# Substitutions in a minibinder against a CHP02436-containing protein

The starting design was a 76-residue minibinder with three helices, modelled against a CHP02436-containing protein, of which the sequence below may be a single domain.

Target sequence: MKKHIVAEKSYEFAFAVINLYKFLSTEKKEFVLSKQLLRNGTAIRALIREAEHAQSKKVFLHKINIALKEANETEYWIDLLKDSFYKSAIEHFDFSQKIKELLRLLISIVKSTKQSLSMDKSLPTVNYQLSIAL

Starting binder: GLSKKQKKTEKRMARRLYRKVFFGEGDDDDDTEEERATNQKQLIEIMKRFVKDAKKTNNPVGKVFGKAFKKLLKLL

The predicted pose of the binder on its target:
């Protein structure tokens, strides 16, 4: 359930970022901050998609941690755009809310995955892996 | 105000942006010389804006960027 929500929200966010990039680059002729926003903002969805196909919880956690880093940097570019020449043109409040929601989801997934990994380490391992595979 | 960690992150991101635009560091070498020159001019205008506004704003992010950008502008 939580994994489907972050997949949906990250896809919607990536689409919104692409549209904002198009507006900034074509209408406002802004190429410096908009390029950074595009790169970081779309990487979040790409990394979440990679995490969905992870072969282990450790690989999944690694990919989600990278996505979280990308999301934190995306918030930085949104703040810089908001505080520079483009505050009114991009309706910054909605992007700030969107990125904060995505950050909260990613942080929650990191916490739950770390807890799951800690529980797995404390379980007897002799026949556990074999019984699950069968 | 911003925490020490947030201030460090903001300064790091400012320096990284500067290096990408003026020295081509980072991911993409696809930019033409003309595109690079345009981007450099745009970043200079952004930096000057933040330096100017840092004296008039209560925005902590703007103040950290204004200080960082002032130092970077002196290198040009």
């Amino acid at each position: 359930m939580k994994k489907h929500i972050v997949a949906e929200k990250s896809y919607e966010f990536a689409f919104a970022v692409i549209n904002l990039y198009k507006f900034l680059s074509t209408e406002k002729k802004e190429f410096v901050l908009s390029k950074q926003l595009l790169r970081n903002g779309t990487a979040i969805r790409a990394l979440i998609r990679e995490a969905e196909h992870a072969q282990s919880k450790k690989v999944f956690l690694h990919k989600i941690n990278i996505a979280l880093k990308e999301a934190n940097e995306t918030e930085y570019w949104i703040d810089l755009l908001k505080d520079s020449f483009y505050k009114s043109a991009i309706e910054h409040f909605d992007f700030s809310q969107k990125i904060k929601e995505l950050l909260r989801l990613l942080i929650s997934i990191v916490k739950s995955t770390k807890q799951s990994l800690s529980m797995d380490k404390s379980l007897p391992t002799v026949n556990y892996q074999l019984s699950i595979a069968l | 105000g911003l925490s020490k960690k947030q201030k460090k992150t903001e300064k790091r991101m400012a320096r990284r942006l500067y290096r990408k635009v003026f020295f081509g560091e980072g991911d993409d070498d696809d930019d033409t010389e003309e595109e690079r020159a345009t981007n450099q001019k745009q970043l200079i205008e952004i930096m000057k804006r933040f330096v100017k506004d840092a004296k008039k704003t209560n925005n902590p992010v703007g103040k950290v960027f204004g200080k960082a950008f002032k130092k970077l502008l002196k290198l040009l």

The binder sat across a largely helical surface. From its first helix, Met13 and Leu17 reached a target patch around Trp77, while Asp27, Asp28 and Asp31 in the following loop formed salt bridges with the target's Lys35 and Arg39. The second helix ran from target Phe31 and Val32 to Phe85, and the third placed Phe65 against target Leu80.

Every structure and outcome here was computed by prediction, and none was measured in an assay. Each mutant was built on and compared with the reference, meaning the best design up to that point, initially the starting design.

## R16S

R16S left the prediction about level, and the reference stayed in place. In the binder's first helix, Arg16 had formed a salt bridge with target Glu73 while lying near the positive charge of target Lys69. The short serine kept no lasting contact. Losing an attraction and a repulsion together may have cost little overall.

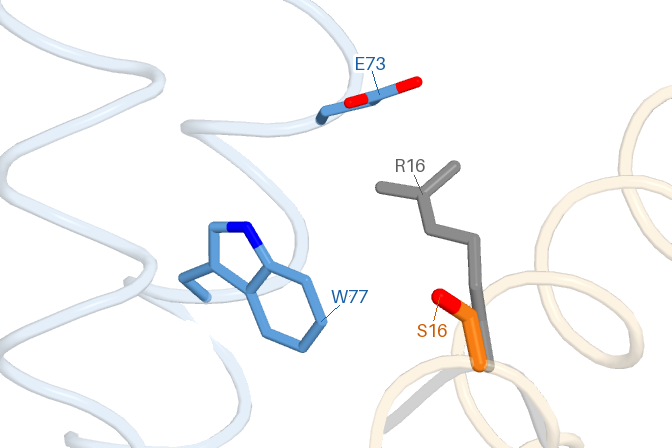
R16S is shown beside target Glu73 and Trp77, with the old side chain in gray, the new one in orange and target residues in blue. These views use one predicted model apiece and draw its polar contacts as dashes; the text goes by what most predictions agree on, which may be fewer bonds.

## T38E+N39L

The T38E+N39L mutant came out far behind in the prediction and was dropped. Thr38 and Asn39, in the binder's second helix, had rested on target Phe31 and Val32, respectively. The mutant could not be placed reliably, so it offered no new contacts to interpret. Either a negative charge beside an aromatic ring or the loss of a small polar side chain could have contributed.

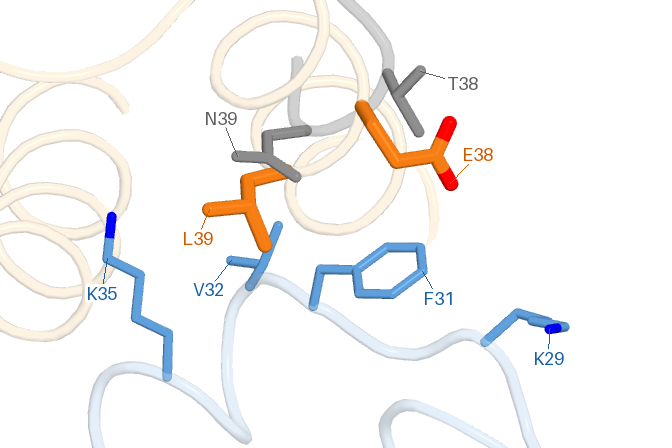
T38E+N39L is overlaid on the reference pose, near target Lys29, Phe31, Val32 and Lys35.

## E10R

E10R was predicted to be tolerated, with no advantage to carry forward. Like the glutamate before it, Arg10 in the first helix lay against target Tyr76, and it added a salt bridge with target Asp79. Such pairs compete with water and restrict flexible side chains, which may explain why better charge matching brought no gain.

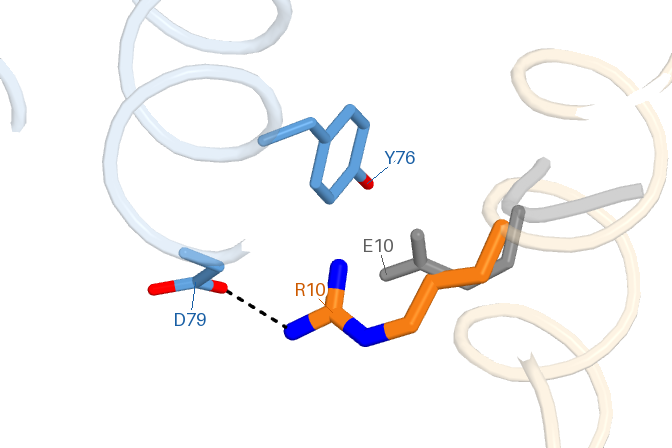
E10R is shown with target Tyr76 and Asp79.

## K20R

The predicted effect of K20R was positive, and this mutant became the reference. Both residues at this first-helix position hydrogen-bonded to target Gln36 and sat near the like charge of target Arg39. Elsewhere, binder Glu10 now lay near target Asp79, another pairing of like charges. Arginine's broad guanidinium group may have offered better hydrogen-bond geometry, but the contacts alone did not explain the gain.

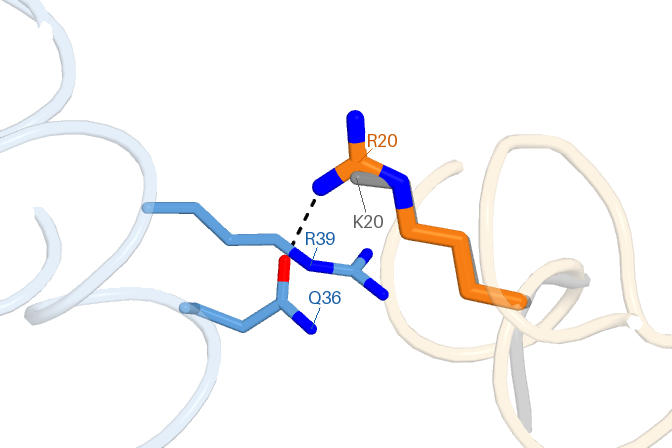
K20R appears beside target Gln36 and Arg39.

## F50Y

F50Y made essentially no difference to the prediction and was not kept. Phe50 in the second helix had touched target Leu80, Asp83 and Ser84. Tyrosine preserved those contacts and added a hydrogen bond to the backbone of Leu80, perhaps merely replacing a bond that its hydroxyl would otherwise have made with water.

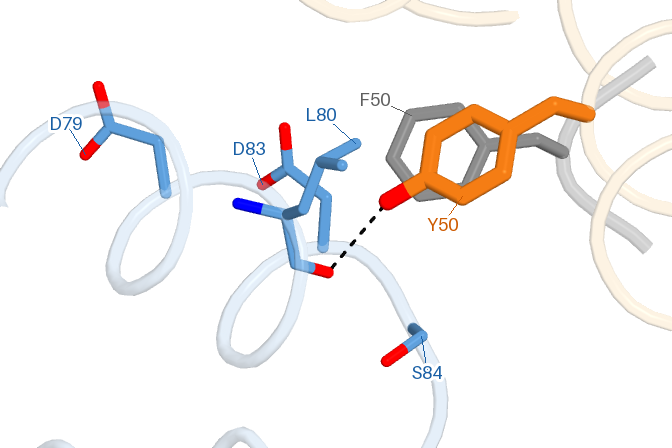
F50Y is shown among target Asp79, Leu80, Asp83 and Ser84.

## N39L

On its own, N39L was predicted to destabilize the complex, so the reference kept Asn39. Leucine retained the contact with target Val32 and also reached Phe31. However, binder Phe69 lost its contact with target Leu80, and binder Glu10 no longer lay near target Asp79. The bulkier, nonpolar residue may have altered how the helices sat, trading a local contact for poorer packing elsewhere.

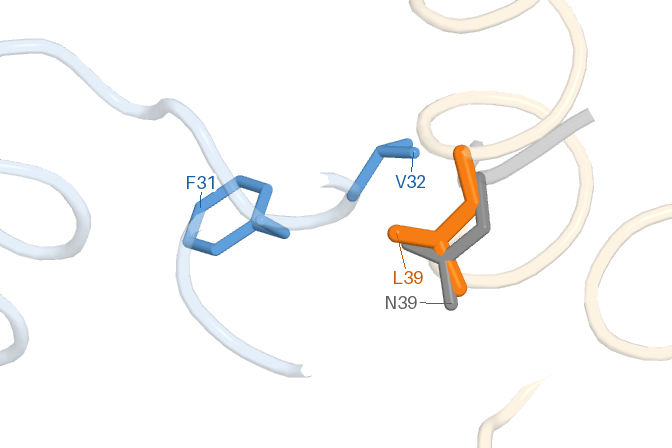
N39L is drawn with target Phe31 and Val32.

## L43P

L43P was predicted to be severely damaging and was discarded. Leu43 had met target Val32 from within the binder's second helix, and with proline there the model found no dependable arrangement of the complex. Proline lacks the backbone amide hydrogen that a helix uses, so it probably disturbed the helix as well as removing a hydrophobic contact.

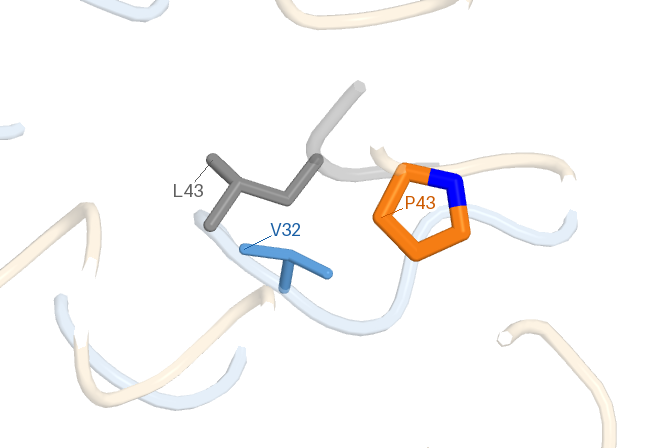
L43P is superimposed on the reference pose beside target Val32.

## T38R

T38R came out ahead in the prediction and joined K20R in the new reference. Arginine maintained threonine's contact with target Phe31, while nearby binder Gln42 gained a contact with target Val32 and a hydrogen bond to its backbone. A long, positive side chain can lie favorably along an aromatic ring, which may have seated this end of the second helix better.

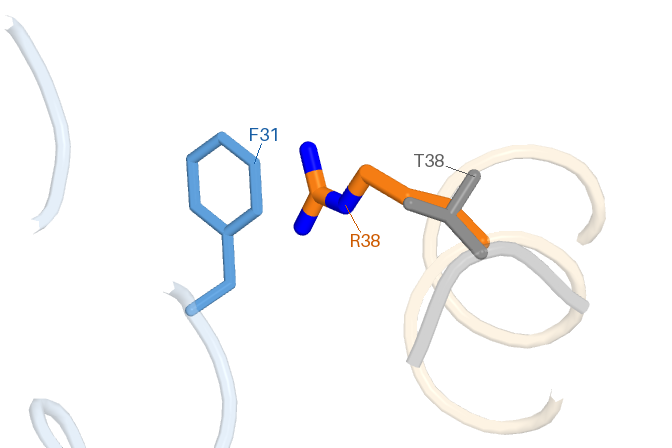
T38R is shown next to target Phe31.

## E10I+G62V

Together, E10I+G62V were predicted to stabilize the complex by a large margin, and both entered the reference. Ile10 kept the contact with target Tyr76, now through a nonpolar side chain. In the third helix, Gly62 had only grazed target Asp83, whereas valine settled against it. Binder Val61 gained contacts with target Tyr76 and Asp79, and binder Phe65 reached target Trp77. The salt bridge from binder Asp31 to target Lys35 disappeared, as did the hydrogen bond from binder Gln42 to target Val32.

Closer packing of the third helix plausibly outweighed these polar losses. Neither substitution was tested alone, so the credit belonged to the pair.

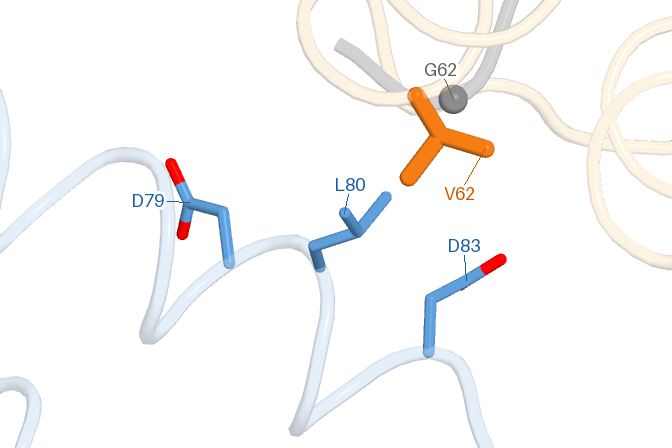
The G62V substitution is shown with target Asp79, Leu80 and Asp83.

## F23L

The predicted effect of F23L was neutral, leaving the reference unchanged. Neither residue at this first-helix position engaged the target consistently, which fitted the outcome. Elsewhere, binder Gln42 regained its hydrogen bond to the backbone of target Val32, while binder Asp28 lost its salt bridge with target Lys35.

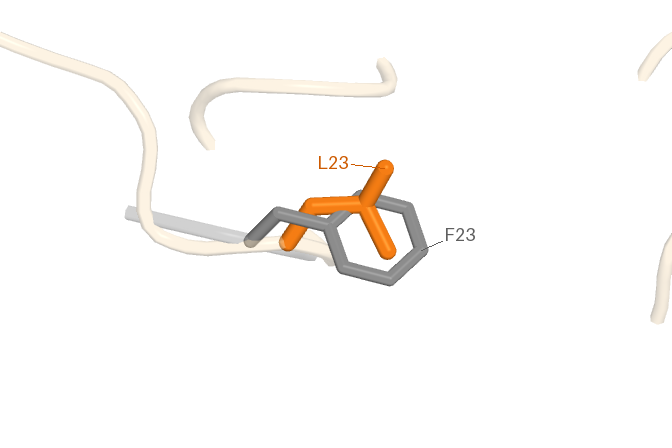
F23L is shown with no target residue near enough to draw.

## D53R

D53R came out about even with the reference in the prediction and was not adopted. Asp53 in the second helix had sat near the like charge of target Asp83, and arginine replaced this with direct contact and a salt bridge. As with E10R, pairing with an acidic residue on this target helix brought no evident benefit.

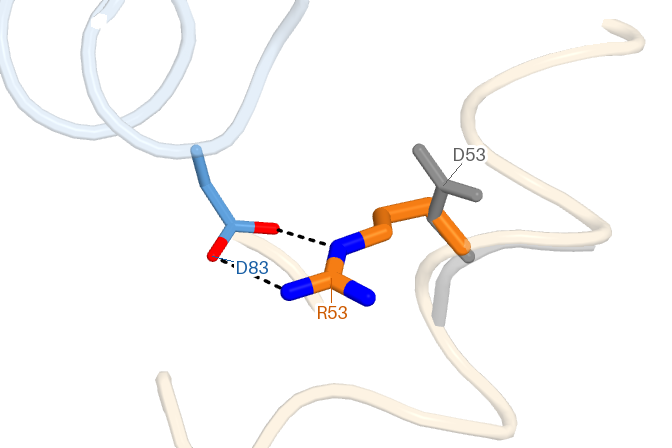
D53R appears beside target Asp83.

## N39F

N39F had a strongly negative predicted effect and was rejected. Whereas Asn39 had touched target Val32, phenylalanine found no stable partner, and the binder shifted on the target. Binder Leu17 lost its contact with target Gln36, and binder Arg20 and Asp27 lost their packing and salt bridge, respectively, with target Arg39. Together with N39L, this suggested that position 39 accommodated larger hydrophobic residues poorly.

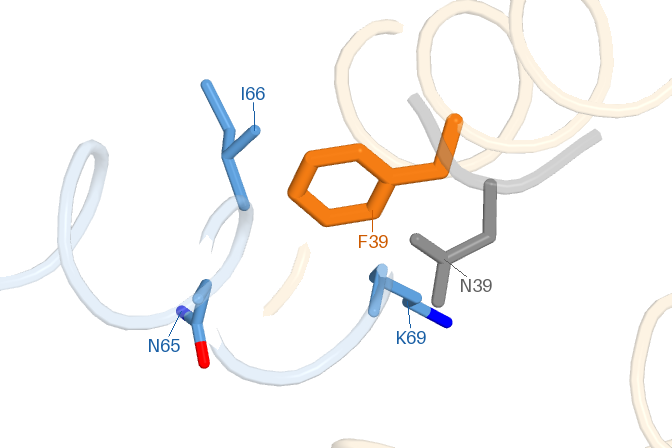
N39F is shown with the reference binder laid onto the mutant's pose, alongside target Asn65, Ile66 and Lys69.

## D31L

The loop substitution D31L was predicted to be tolerated but was not retained. By this stage binder Asp31 only brushed target Lys35, and leucine made no persistent contact. With that salt bridge already absent from the reference, there was probably little left to lose.

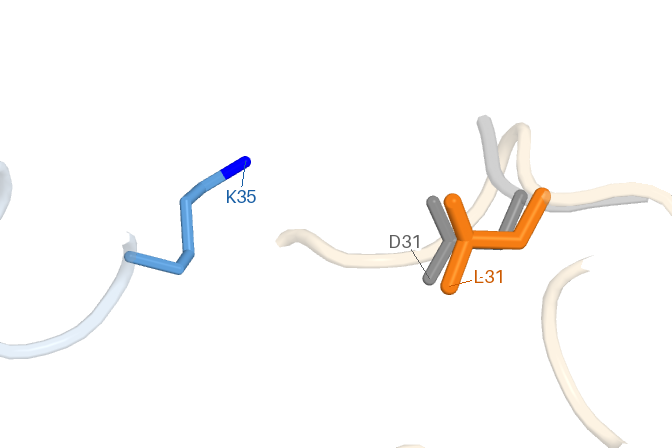
D31L is drawn with target Lys35.

## L17I

With L17I the prediction came out neither ahead nor behind, and the reference kept leucine. Both isomers reached from the first helix to target Val32, Gln36 and Trp77. The site apparently accepted different branching when size and hydrophobic character were conserved.

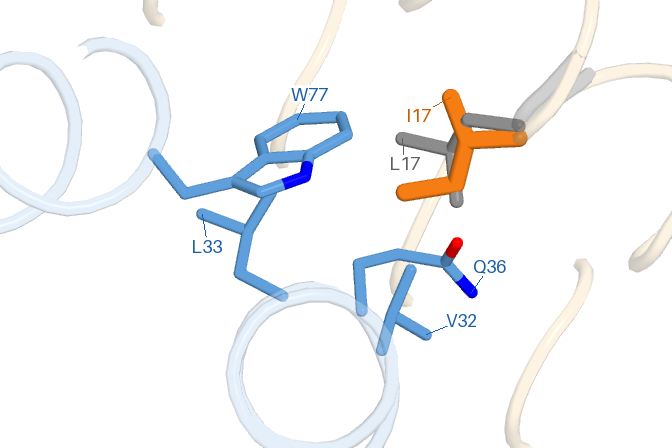
L17I is shown among target Val32, Leu33, Gln36 and Trp77.

## T9I+F50N

T9I+F50N had no appreciable predicted effect, and neither substitution was carried forward. Ile9 in the first helix touched target Tyr76, as threonine had. Asn50 kept phenylalanine's contact with target Leu80 but lost Asp83, while binder Gln42 gained a contact with target Glu30. An aromatic ring at position 50 seemed dispensable, although a gain from one substitution could have masked a loss from the other.

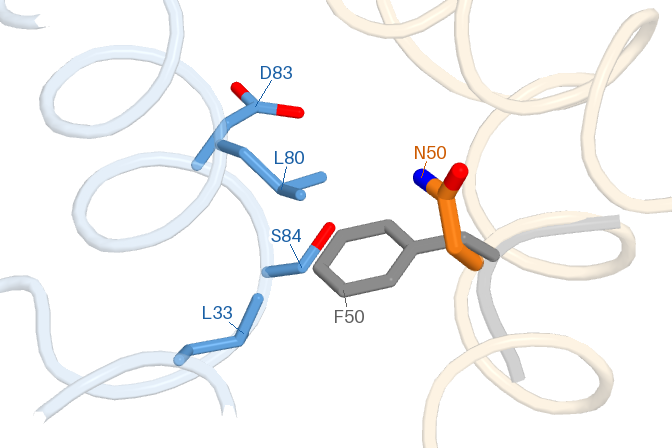
The F50N substitution is shown with target Leu33, Leu80, Asp83 and Ser84.

## M13K

M13K was predicted to destabilize the complex greatly, so methionine stayed. Binder Met13 had fitted against target Glu73, Tyr76 and Trp77. Lysine formed a salt bridge with Glu73 and still touched Tyr76, but lost Trp77. Binder Thr9, Val61 and Phe69 also parted from target Tyr76, Asp79 and Leu80, respectively, and new contacts from binder Asp31 and Gln42 did not compensate. Placing a charge in this aromatic patch probably cost more than the salt bridge returned.

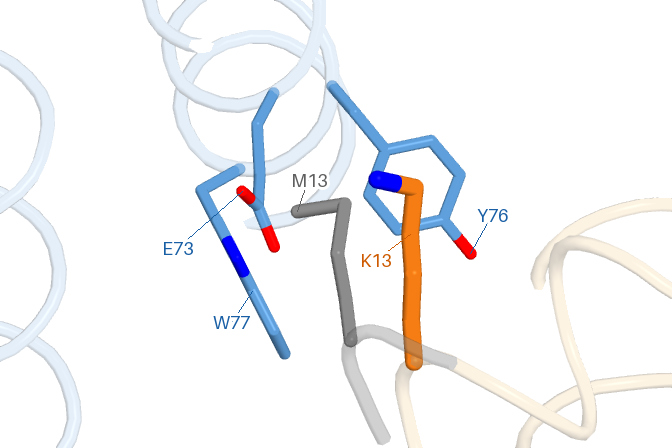
M13K appears with target Glu73, Tyr76 and Trp77.

## T9M

T9M finished roughly level in the prediction, and the reference stood. Binder Thr9 had touched only target Tyr76, whereas methionine also reached Asn72 and Glu73. Binder Asp29 replaced Asp28 as the partner of target Lys35, and binder Gln42 recovered its hydrogen bond to target Val32. The added reach may have been too peripheral to matter.

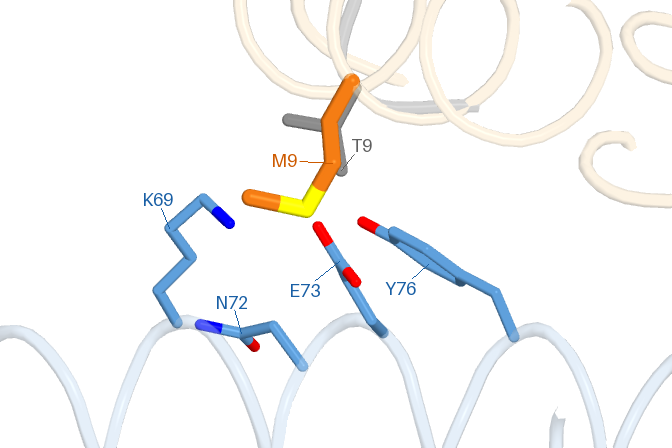
T9M is shown beside target Lys69, Asn72, Glu73 and Tyr76.

## L17H+F65D

The prediction put L17H+F65D far behind, and the pair was discarded. Binder Leu17 had contacted target Val32, Gln36 and Trp77, while binder Phe65 had covered target Tyr76, Trp77 and Leu80. No trustworthy pose emerged for the mutant. A polar histidine and a charged aspartate probably suited this largely hydrophobic surface poorly, though their separate effects remained unknown.

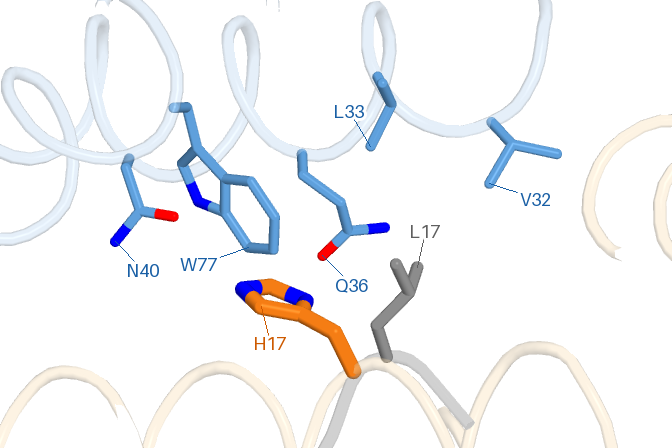
The L17H substitution is overlaid on the reference pose, with target Val32, Leu33, Gln36, Asn40 and Trp77.

## The final design

The best design of the series carried E10I+K20R+T38R+G62V. It came out far ahead of the starting design in the prediction, and its interface was modelled with confidence.

Final binder: GLSKKQKKTIKRMARRLYRRVFFGEGDDDDDTEEERARNQKQLIEIMKRFVKDAKKTNNPVVKVFGKAFKKLLKLL

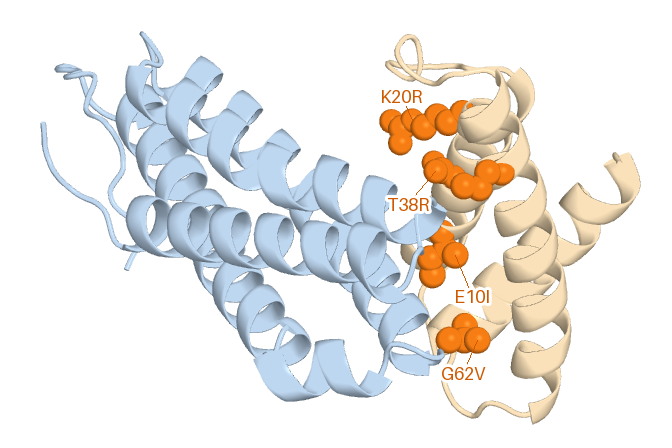
The whole final complex is shown with the target in pale blue, the binder in pale orange and the side chains that differ from the start as orange spheres.

## What the predictions favored against this target

The predictions favored nonpolar coverage of target Val32, Tyr76, Trp77 and Leu80. The binder supplied it chiefly through methionine at position 13, leucine or isoleucine at 17, Leu43 and Ile46 in the second helix, and Phe65 and Phe69 in the third. Ile10 and Val62, introduced together, gave the largest predicted improvement.

Around this center, arginine was preferred to lysine at binder position 20, beside target Gln36, and to threonine at 38, against target Phe31. Position 39 did best with the small, polar asparagine. Binder Gln42 supplied hydrogen bonds to the target backbone, and Asp27 and Asp28 paired with the target's basic patch at Lys35 and Arg39, although these binder residues were never varied.

Binder positions 9, 16, 23, 31, 50 and 53 tolerated the substitutions tried, and an extra salt bridge or hydrogen bond was no guarantee of a gain. The predictions argued against bulky hydrophobic residues at position 39, proline within the second helix, and charged side chains in place of the nonpolar ones surrounding target Trp77.